# Editing a nanobody against acyl carrier protein

The target is acyl carrier protein from Gammaproteobacteria: MERQQIFNEIKSAMVTLFEVPESAITHEARLFEDLELDSIDAIDLIVHVQKVIKKKVNPEDFKSVRTIGDIEEVIYRLVNNK

The starting nanobody, numbered sequentially like the target: QVQLVESGGGSVQAGGSLRLSCAASGNTSSVWFYGWFRQAPGKEREGVAALANIFDEAYYADSVKGRFTVSLDNAKNTVYLQMNSLKPEDTALYYCAANTRVGSRPQFSTATYDYWGQGTQVTVSA

Here is the predicted structure of the unmutated complex.
């Protein structure tokens, strides 16, 4: 999957799960400070993306994640580099 | 496979403190949440505290907020429950639990957690 495809899936999930306006969803948007999610919301997002990409994710891979772009990069690496 | 072993339970007078430990081993990198539960005689097992492993966010039952603190030592793979200002109603068998399954909610449901320790007894005297 390409980075833009991954970003679009993350954006779709944010809108569907949390009703976040699409305009707020940028690569630089911080999950907690800008988008006002909590840890449960962030994990639900990751779980949703895991279902779409059909790859098992581990919590360890996301420990340094803070922004939408960070999630995209972790997912991109998992899907393309193994 | 995650193994959990609790320790640190004991007897203490009301107003005292105890720190419980839960040593986690095995595939701990797959853990999304750690939880502490307790069960008093004749009562249902109830959630006390939970910790999101990847974002260090803690959740507490209303009855323990401000008195209990959950934390994780990543180097030791050990979860702690610091219990302050203990009351007789805190008397229970305390369990450590781990959630390795994806999409788990709610945080204080026993069904959310797939691995459990054997428990450690806490007794608080009036």
């Amino acid at each position: 999957m390409e980075r833009q495809q991954i970003f679009n899936e993350i954006k779709s999930a944010m809108v569907t799960l949390f009703e976040v306006p699409e305009s707020a969803i940028t690569h630089e948007a911080r999950l907690f400070e800008d988008l006002e999610l909590d840890s449960i919301d962030a994990i639900d997002l990751i779980v949703h993306v895991q279902k779409v990409i059909k790859k098992k994710v581990n919590p360890e891979d996301f420990k340094s994640v803070r922004t939408i772009g960070d999630i995209e990069e972790v997912i991109y690496r998992l899907v393309n580099n193994k | 496979q995650v193994q959990l072993v609790e320790s640190g339970g004991g007897s203490v007078q009301a107003g005292g403190s105890l720190r419980l430990s839960c040593a986690a081993s095995g595939n701990t990198s797959s853990v999304w949440f750690y939880g502490w539960f307790r069960q008093a005689p004749g009562k249902e097992r109830e959630g006390v505290a939970a910790l999101a492993n990847i974002f260090d966010e803690a959740y507490y039952a209303d009855s323990v907020k401000g008195r209990f603190t959950v934390s994780l030592d990543n180097a030791k793979n050990t979860v702690y429950l610091q219990m302050n200002s203990l009351k007789p109603e805190d008397t229970a068998l305390y369990y450590c639990a781990a959630n390795t399954r994806v999409g788990s909610r709610p945080q204080f449901s026993t069904a959310t957690y797939d691995y459990w320790g054997q428990g450690t007894q806490v007794t608080v005297s009036a």

All structures and binding outcomes here are computed predictions, and none has been measured.

## 1. S30Y, I54D and V102I

With S30Y, I54D and V102I, the nanobody is predicted to bind worse than the starting design. No reliable pose emerges. The original I54, in CDR2, lies against target I43, P59 and K63, so aspartate may put a charge on a largely nonpolar patch. The other edits could also be responsible.

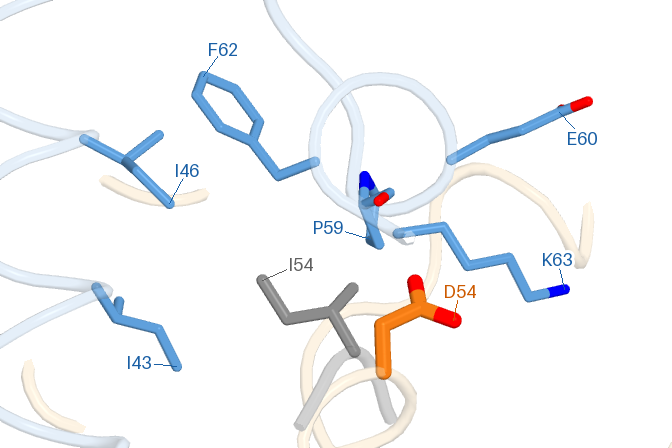
I54D near target I43, P59 and K63, with the old side chain gray, the new one orange and target residues blue. These views use one predicted model apiece and draw its polar contacts as dashes; the text follows the consensus of the predictions, so the two can differ.

## 2. A52V

A52V in CDR2 improves the modelled interface. Alanine only grazes target S39 and I43, whereas valine rests against S39. Its extra methyl groups probably fill a small gap, outweighing the contact lost between binder F33 and target I43. This becomes the best design so far.

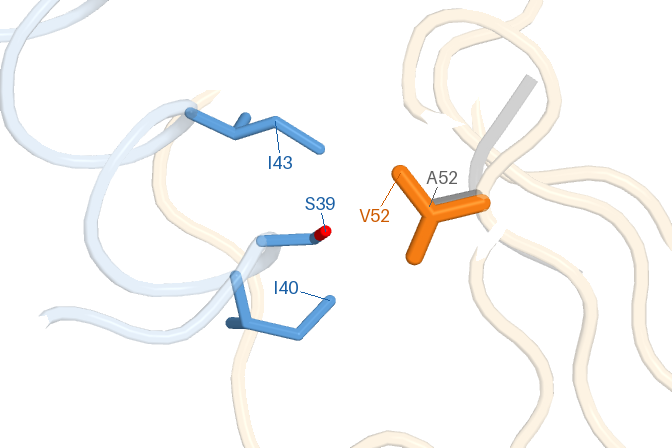
A52V beside target S39, I40 and I43.

## 3. S29V, I54T and G103R

The combination S29V, I54T and G103R scores about level with the best design so far. In CDR1, valine keeps serine's contact with target E60. Threonine at 54 trades target P59 and K63 for F62, and the CDR3 arginine merely brushes target I43 and V47. Contacts seem to be rearranged for little net gain, and none of the edits is kept.

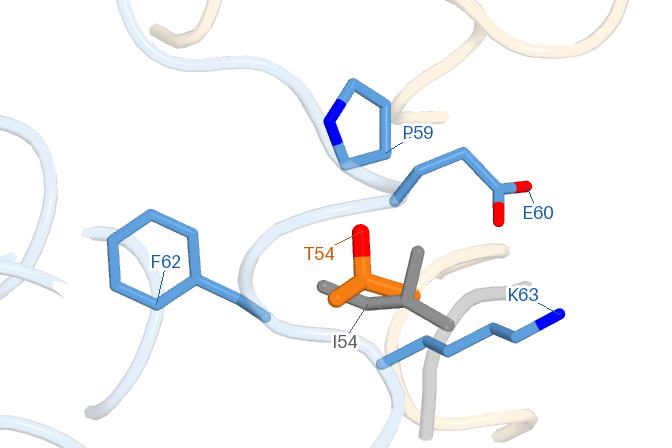
I54T among target P59, F62 and K63.

## 4. F33V, V52S and E57L

Together, F33V, V52S and E57L have a strongly negative predicted effect. The nanobody can no longer be placed with confidence. Binder E57 had hydrogen-bonded to the side chain and backbone of target S39, which a leucine side chain cannot do. The other edits shrink binder residues touching target I40 and S39, so several losses may add up.

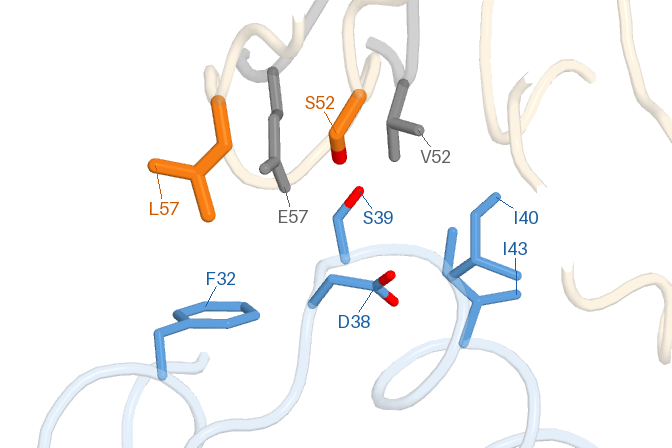
E57L and V52S around target D38, S39 and I40.

## 5. F33R, V52A and R105L

A design carrying F33R, V52A and R105L scores far below the best design so far. Its pose is uncertain, leaving only the old contacts as clues. Arginine brings charge to where binder F33 met the nonpolar target I40, and alanine undoes the earlier gain at 52. Leucine cannot make the salt bridges that binder R105 formed with target D41 and D44.

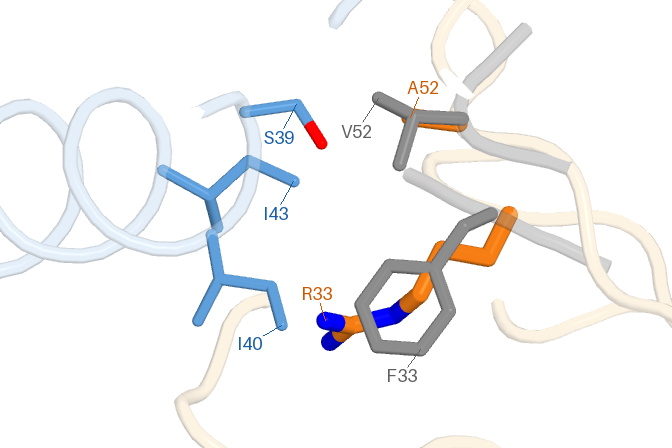
V52A and F33R near target S39, I40 and I43.

## 6. F33H and Y59A

When F33H is paired with Y59A, the nanobody is predicted to bind worse. Both original aromatic rings lean on target I40. A more polar ring at 33 and a lone methyl at 59 plausibly leave that isoleucine poorly covered, though no dependable pose is available to show it.

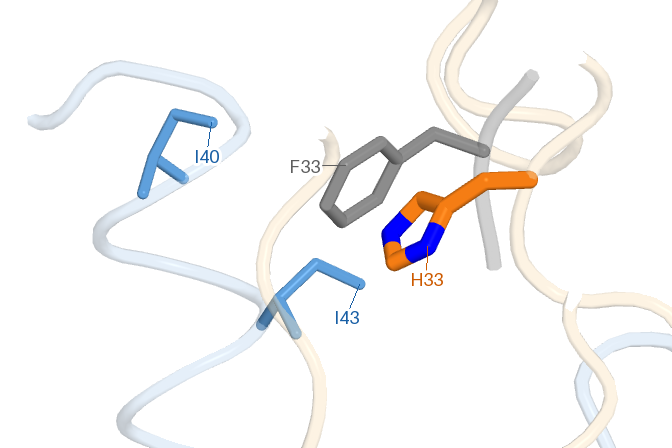
F33H next to target I40 and I43.

## 7. S29V, F33L and R105S

S29V, F33L and R105S leave predicted binding essentially unchanged. Valine only skims target P59 and E60, while leucine preserves the contact with target I40. Serine replaces the salt bridges of binder R105 with a hydrogen bond to target D44. Neither the ring at 33 nor the charge at 105 appears essential, although new contacts from binder W32 and I54 may compensate. The edits are not carried forward.

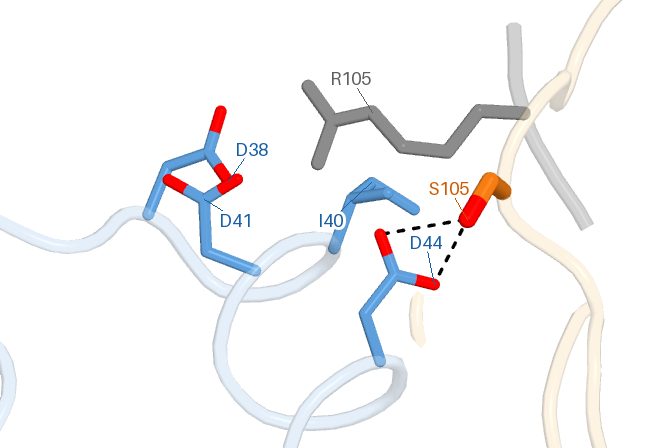
R105S facing target D41 and D44.

## 8. S30L and Q107I

The predicted effect of S30L with Q107I is positive. In CDR1, serine barely reached target P59, but leucine settles against target N58. Binder W32 also gains contact with that asparagine, and binder F33 with target I43. In CDR3, isoleucine touches target I40 as lightly as glutamine did. The contacts point toward CDR1, but neither edit is tested alone. Both join the best design so far.

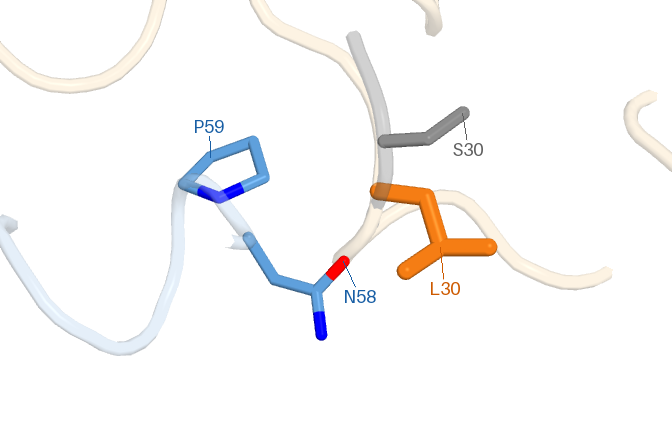
S30L alongside target N58 and P59.

## 9. Y59D

With Y59D alone, the modelled interface deteriorates. The CDR2 tyrosine covers target I40 and hydrogen-bonds to the backbone of target S39, while aspartate hardly reaches either. Other contacts shift, with binder W32 losing target I43 and binder F55 gaining target V65. The site seems to need tyrosine's reach and its pairing of a ring with a hydroxyl. Tyrosine stays.

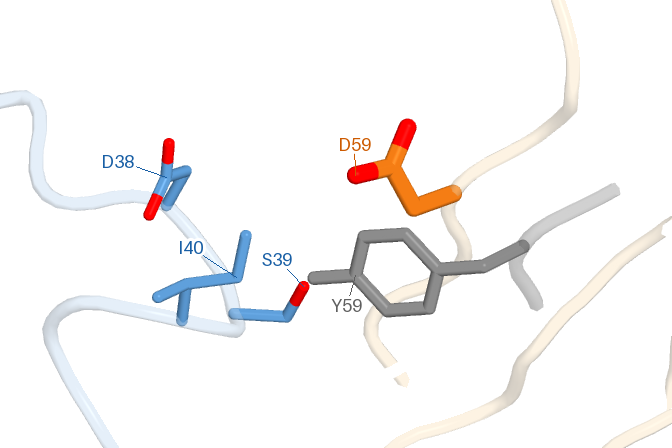
Y59D near target D38, S39 and I40.

## 10. F55H

F55H scores below the best design so far. In CDR2, phenylalanine nestles against target F32, S39 and A42, but histidine keeps only the contact with target F32. Since this is the only edit, a smaller, more polar ring evidently suits this mostly hydrophobic site less well in the model.

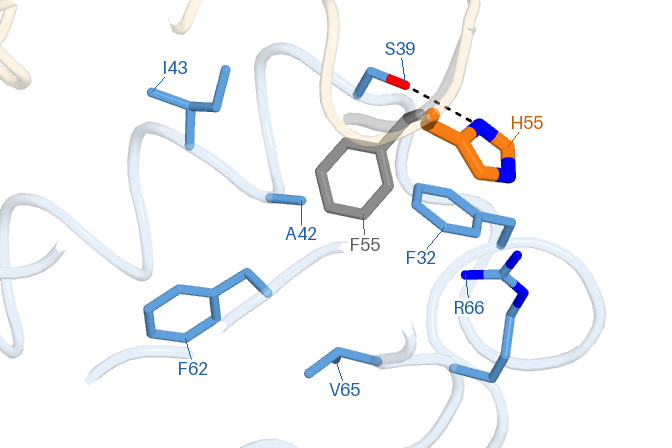
F55H among target F32, S39 and A42.

## 11. F33S, I54Y and F55L

Combining F33S, I54Y and F55L gives a design predicted to bind much worse. No trustworthy pose is found. Serine removes the ring that touched target I43, tyrosine adds bulk by target P59 and F62, and leucine replaces the flat ring against target F32. Any of these could disturb the hydrophobic fit.

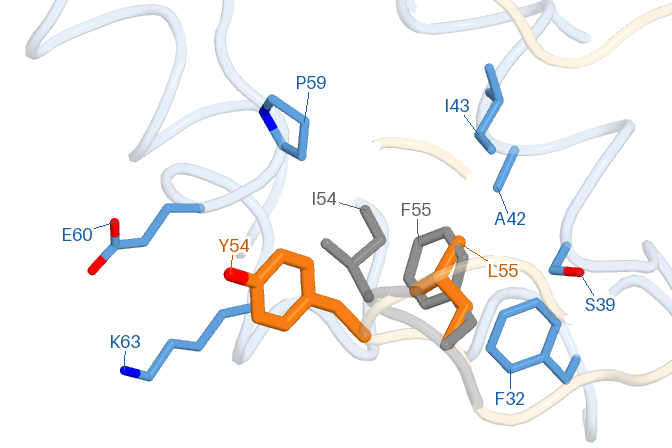
F55L and I54Y near target F32, A42, I43 and P59.

## 12. F55T, Y59H and G103Y

For F55T, Y59H and G103Y, the predicted effect is negative. Threonine retains target F32 and S39 and adds a hydrogen bond to the serine, but loses target A42. Histidine at 59 gives up the bond to the target S39 backbone and only grazes target D38 and I40. Tyrosine at 103 finds no lasting partner. The new hydrogen bond apparently cannot repay the losses.

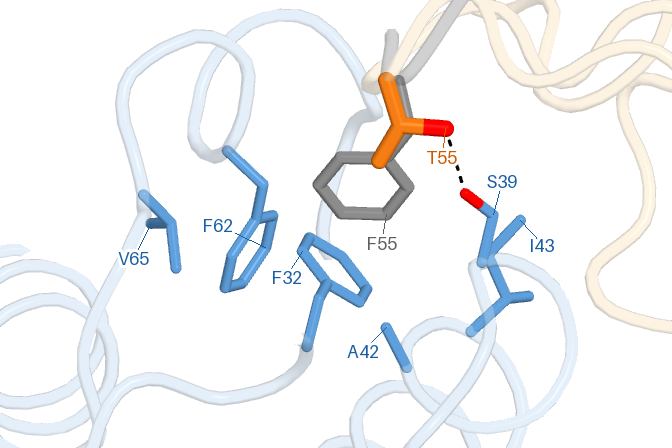
F55T beside target F32, S39 and A42.

## 13. W32T and V102T

The modelled interface deteriorates sharply with W32T and V102T. Binder W32 had spread across target I43, I46, V57, N58 and P59, a surface far too wide for threonine. At 102, threonine keeps valine's shape but brings a hydroxyl toward the nonpolar target V47. Losing the tryptophan is the likelier cause, but the edits come together and the resulting pose is unreliable.

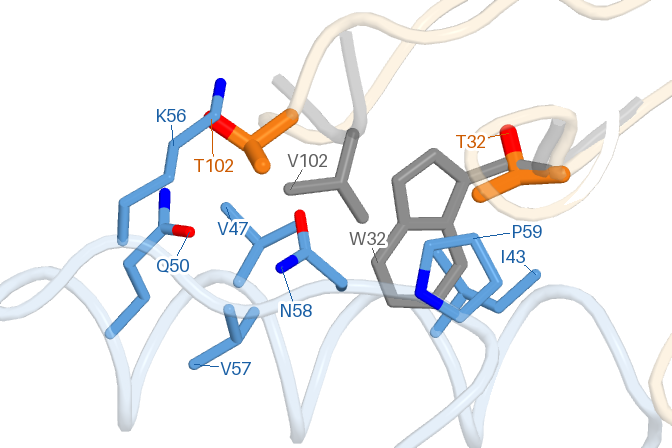
W32T and V102T, with the variant laid onto the earlier design's pose, near target I43, V47, V57 and P59.

## 14. F55Y, Y59E and V102N

F55Y, Y59E and V102N together score far below the best design so far. Tyrosine at 55 loses target A42, perhaps because its hydroxyl shifts the ring. Glutamate at 59 gives up tyrosine's contacts and sits near target D38, where like charges should repel. Binder E57 also loses its bond to the target S39 backbone. Asparagine at 102 still touches target V47, so the visible damage lies in CDR2.

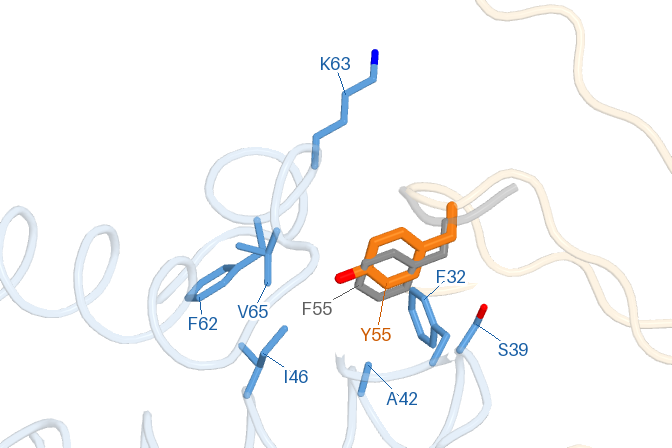
F55Y near target F32, S39 and A42.

## 15. I54V, R101E and G103T

With I54V, R101E and G103T, the nanobody is predicted to bind much better. Valine keeps target P59 and F62 and adds K63. Arginine at 101 had no stable contact, while glutamate just reaches target K56, where the opposite charge may help. Threonine at 103 lightly touches target I43 and V47.

Nearby, the binder T100 backbone gains a hydrogen bond to target K56, binder F55 reaches target I46, and binder V102 meets target I43. Binder R105 loses its salt bridge to target D44. The loops seem to seat more closely overall, though no single edit can take the credit. All three enter the best design so far.

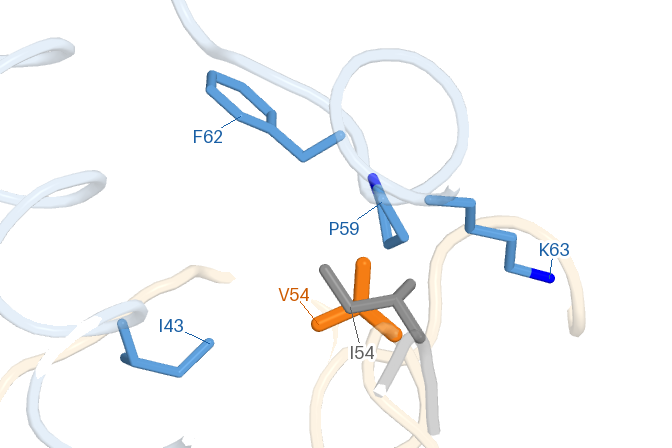
I54V among target P59, F62 and K63.

## 16. S29Y, F55N and E101Y

The predicted effect of S29Y, F55N and E101Y is strongly negative. Asparagine hydrogen-bonds to target S39 but abandons phenylalanine's packing with target F32, S39, A42 and I46. Tyrosine at 29 remains peripheral, and tyrosine at 101 leans on target K56 without offering a negative charge. Binder V102 also loses target I46, and binder S104 its bond to target D44. Lost hydrophobic burial probably accounts for much of the decline.

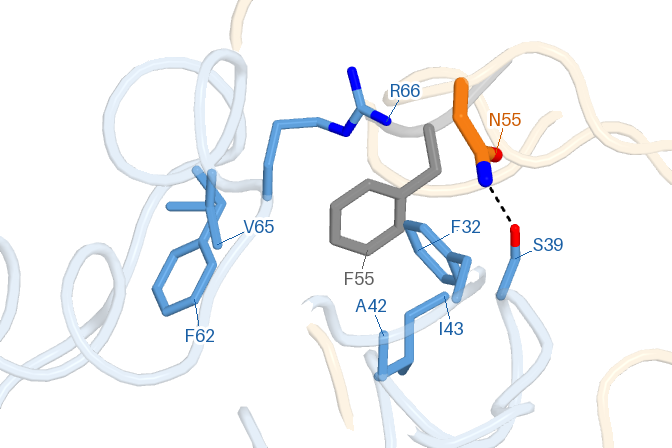
F55N facing target F32, S39 and A42.

## 17. V54Y and Y59I

V54Y plus Y59I is predicted to bind far worse. Tyrosine at 54 keeps target P59 and K63 but swaps the hydrophobic F62 for the charged E60. Isoleucine at 59 still covers target I40, yet its side chain cannot hydrogen-bond to the backbone of target S39 and I40. The binder T100 bond to target K56 also disappears. Excess bulk and lost polar anchoring may both contribute.

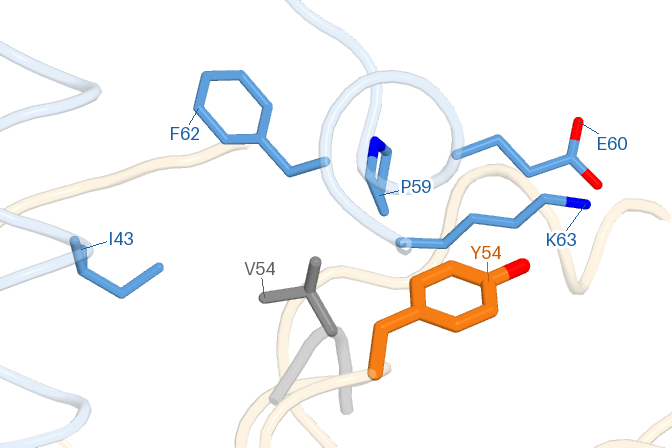
V54Y near target P59, E60, F62 and K63.

## What the predictions favor

The overall best is design 15, which carries S30L, A52V, I54V, R101E, G103T and Q107I. It has a confidently modelled interface and is predicted to bind far better than the start.

Its sequence: QVQLVESGGGSVQAGGSLRLSCAASGNTSLVWFYGWFRQAPGKEREGVAALVNVFDEAYYADSVKGRFTVSLDNAKNTVYLQMNSLKPEDTALYYCAANTEVTSRPIFSTATYDYWGQGTQVTVSA

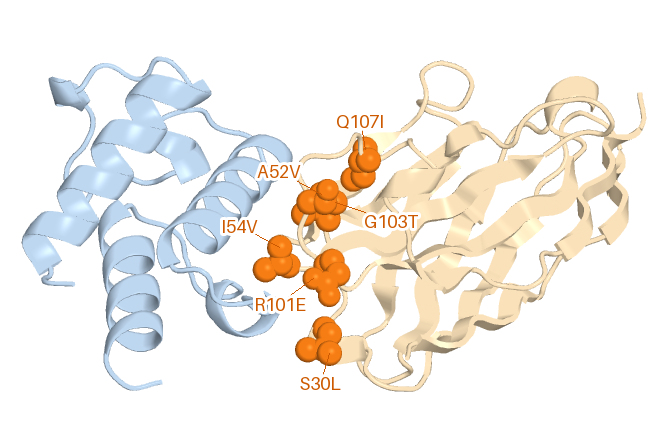
The final complex, with the target pale blue, the binder pale orange and side chains that differ from the start as orange spheres.

The predictions favor hydrophobic cover for the target helix bearing I40, I43, I46 and V47 and for the stretch around target P59. Binder W32 supplies a broad ring spanning both, helped by V102 and by leucine at 30. Binder position 55 prefers phenylalanine against target F32 and A42, and every design replacing it scores lower. Compact valines suit binder positions 52 and 54. Position 33 appears to need a sizeable nonpolar side chain, phenylalanine or leucine.

Polar groups are favored where they have well-placed partners. Binder E57 and Y59 anchor the region of target S39 and I40, the T100 backbone meets target K56, and S104 meets target D44. The salt bridges of binder R105 look dispensable.

The predictions argue against polar replacements at binder position 55 and acidic ones at 59, near target D38. From combined edits only, they also discourage shrinking binder W32, removing the carboxylate of E57, or placing tyrosine or aspartate at 54.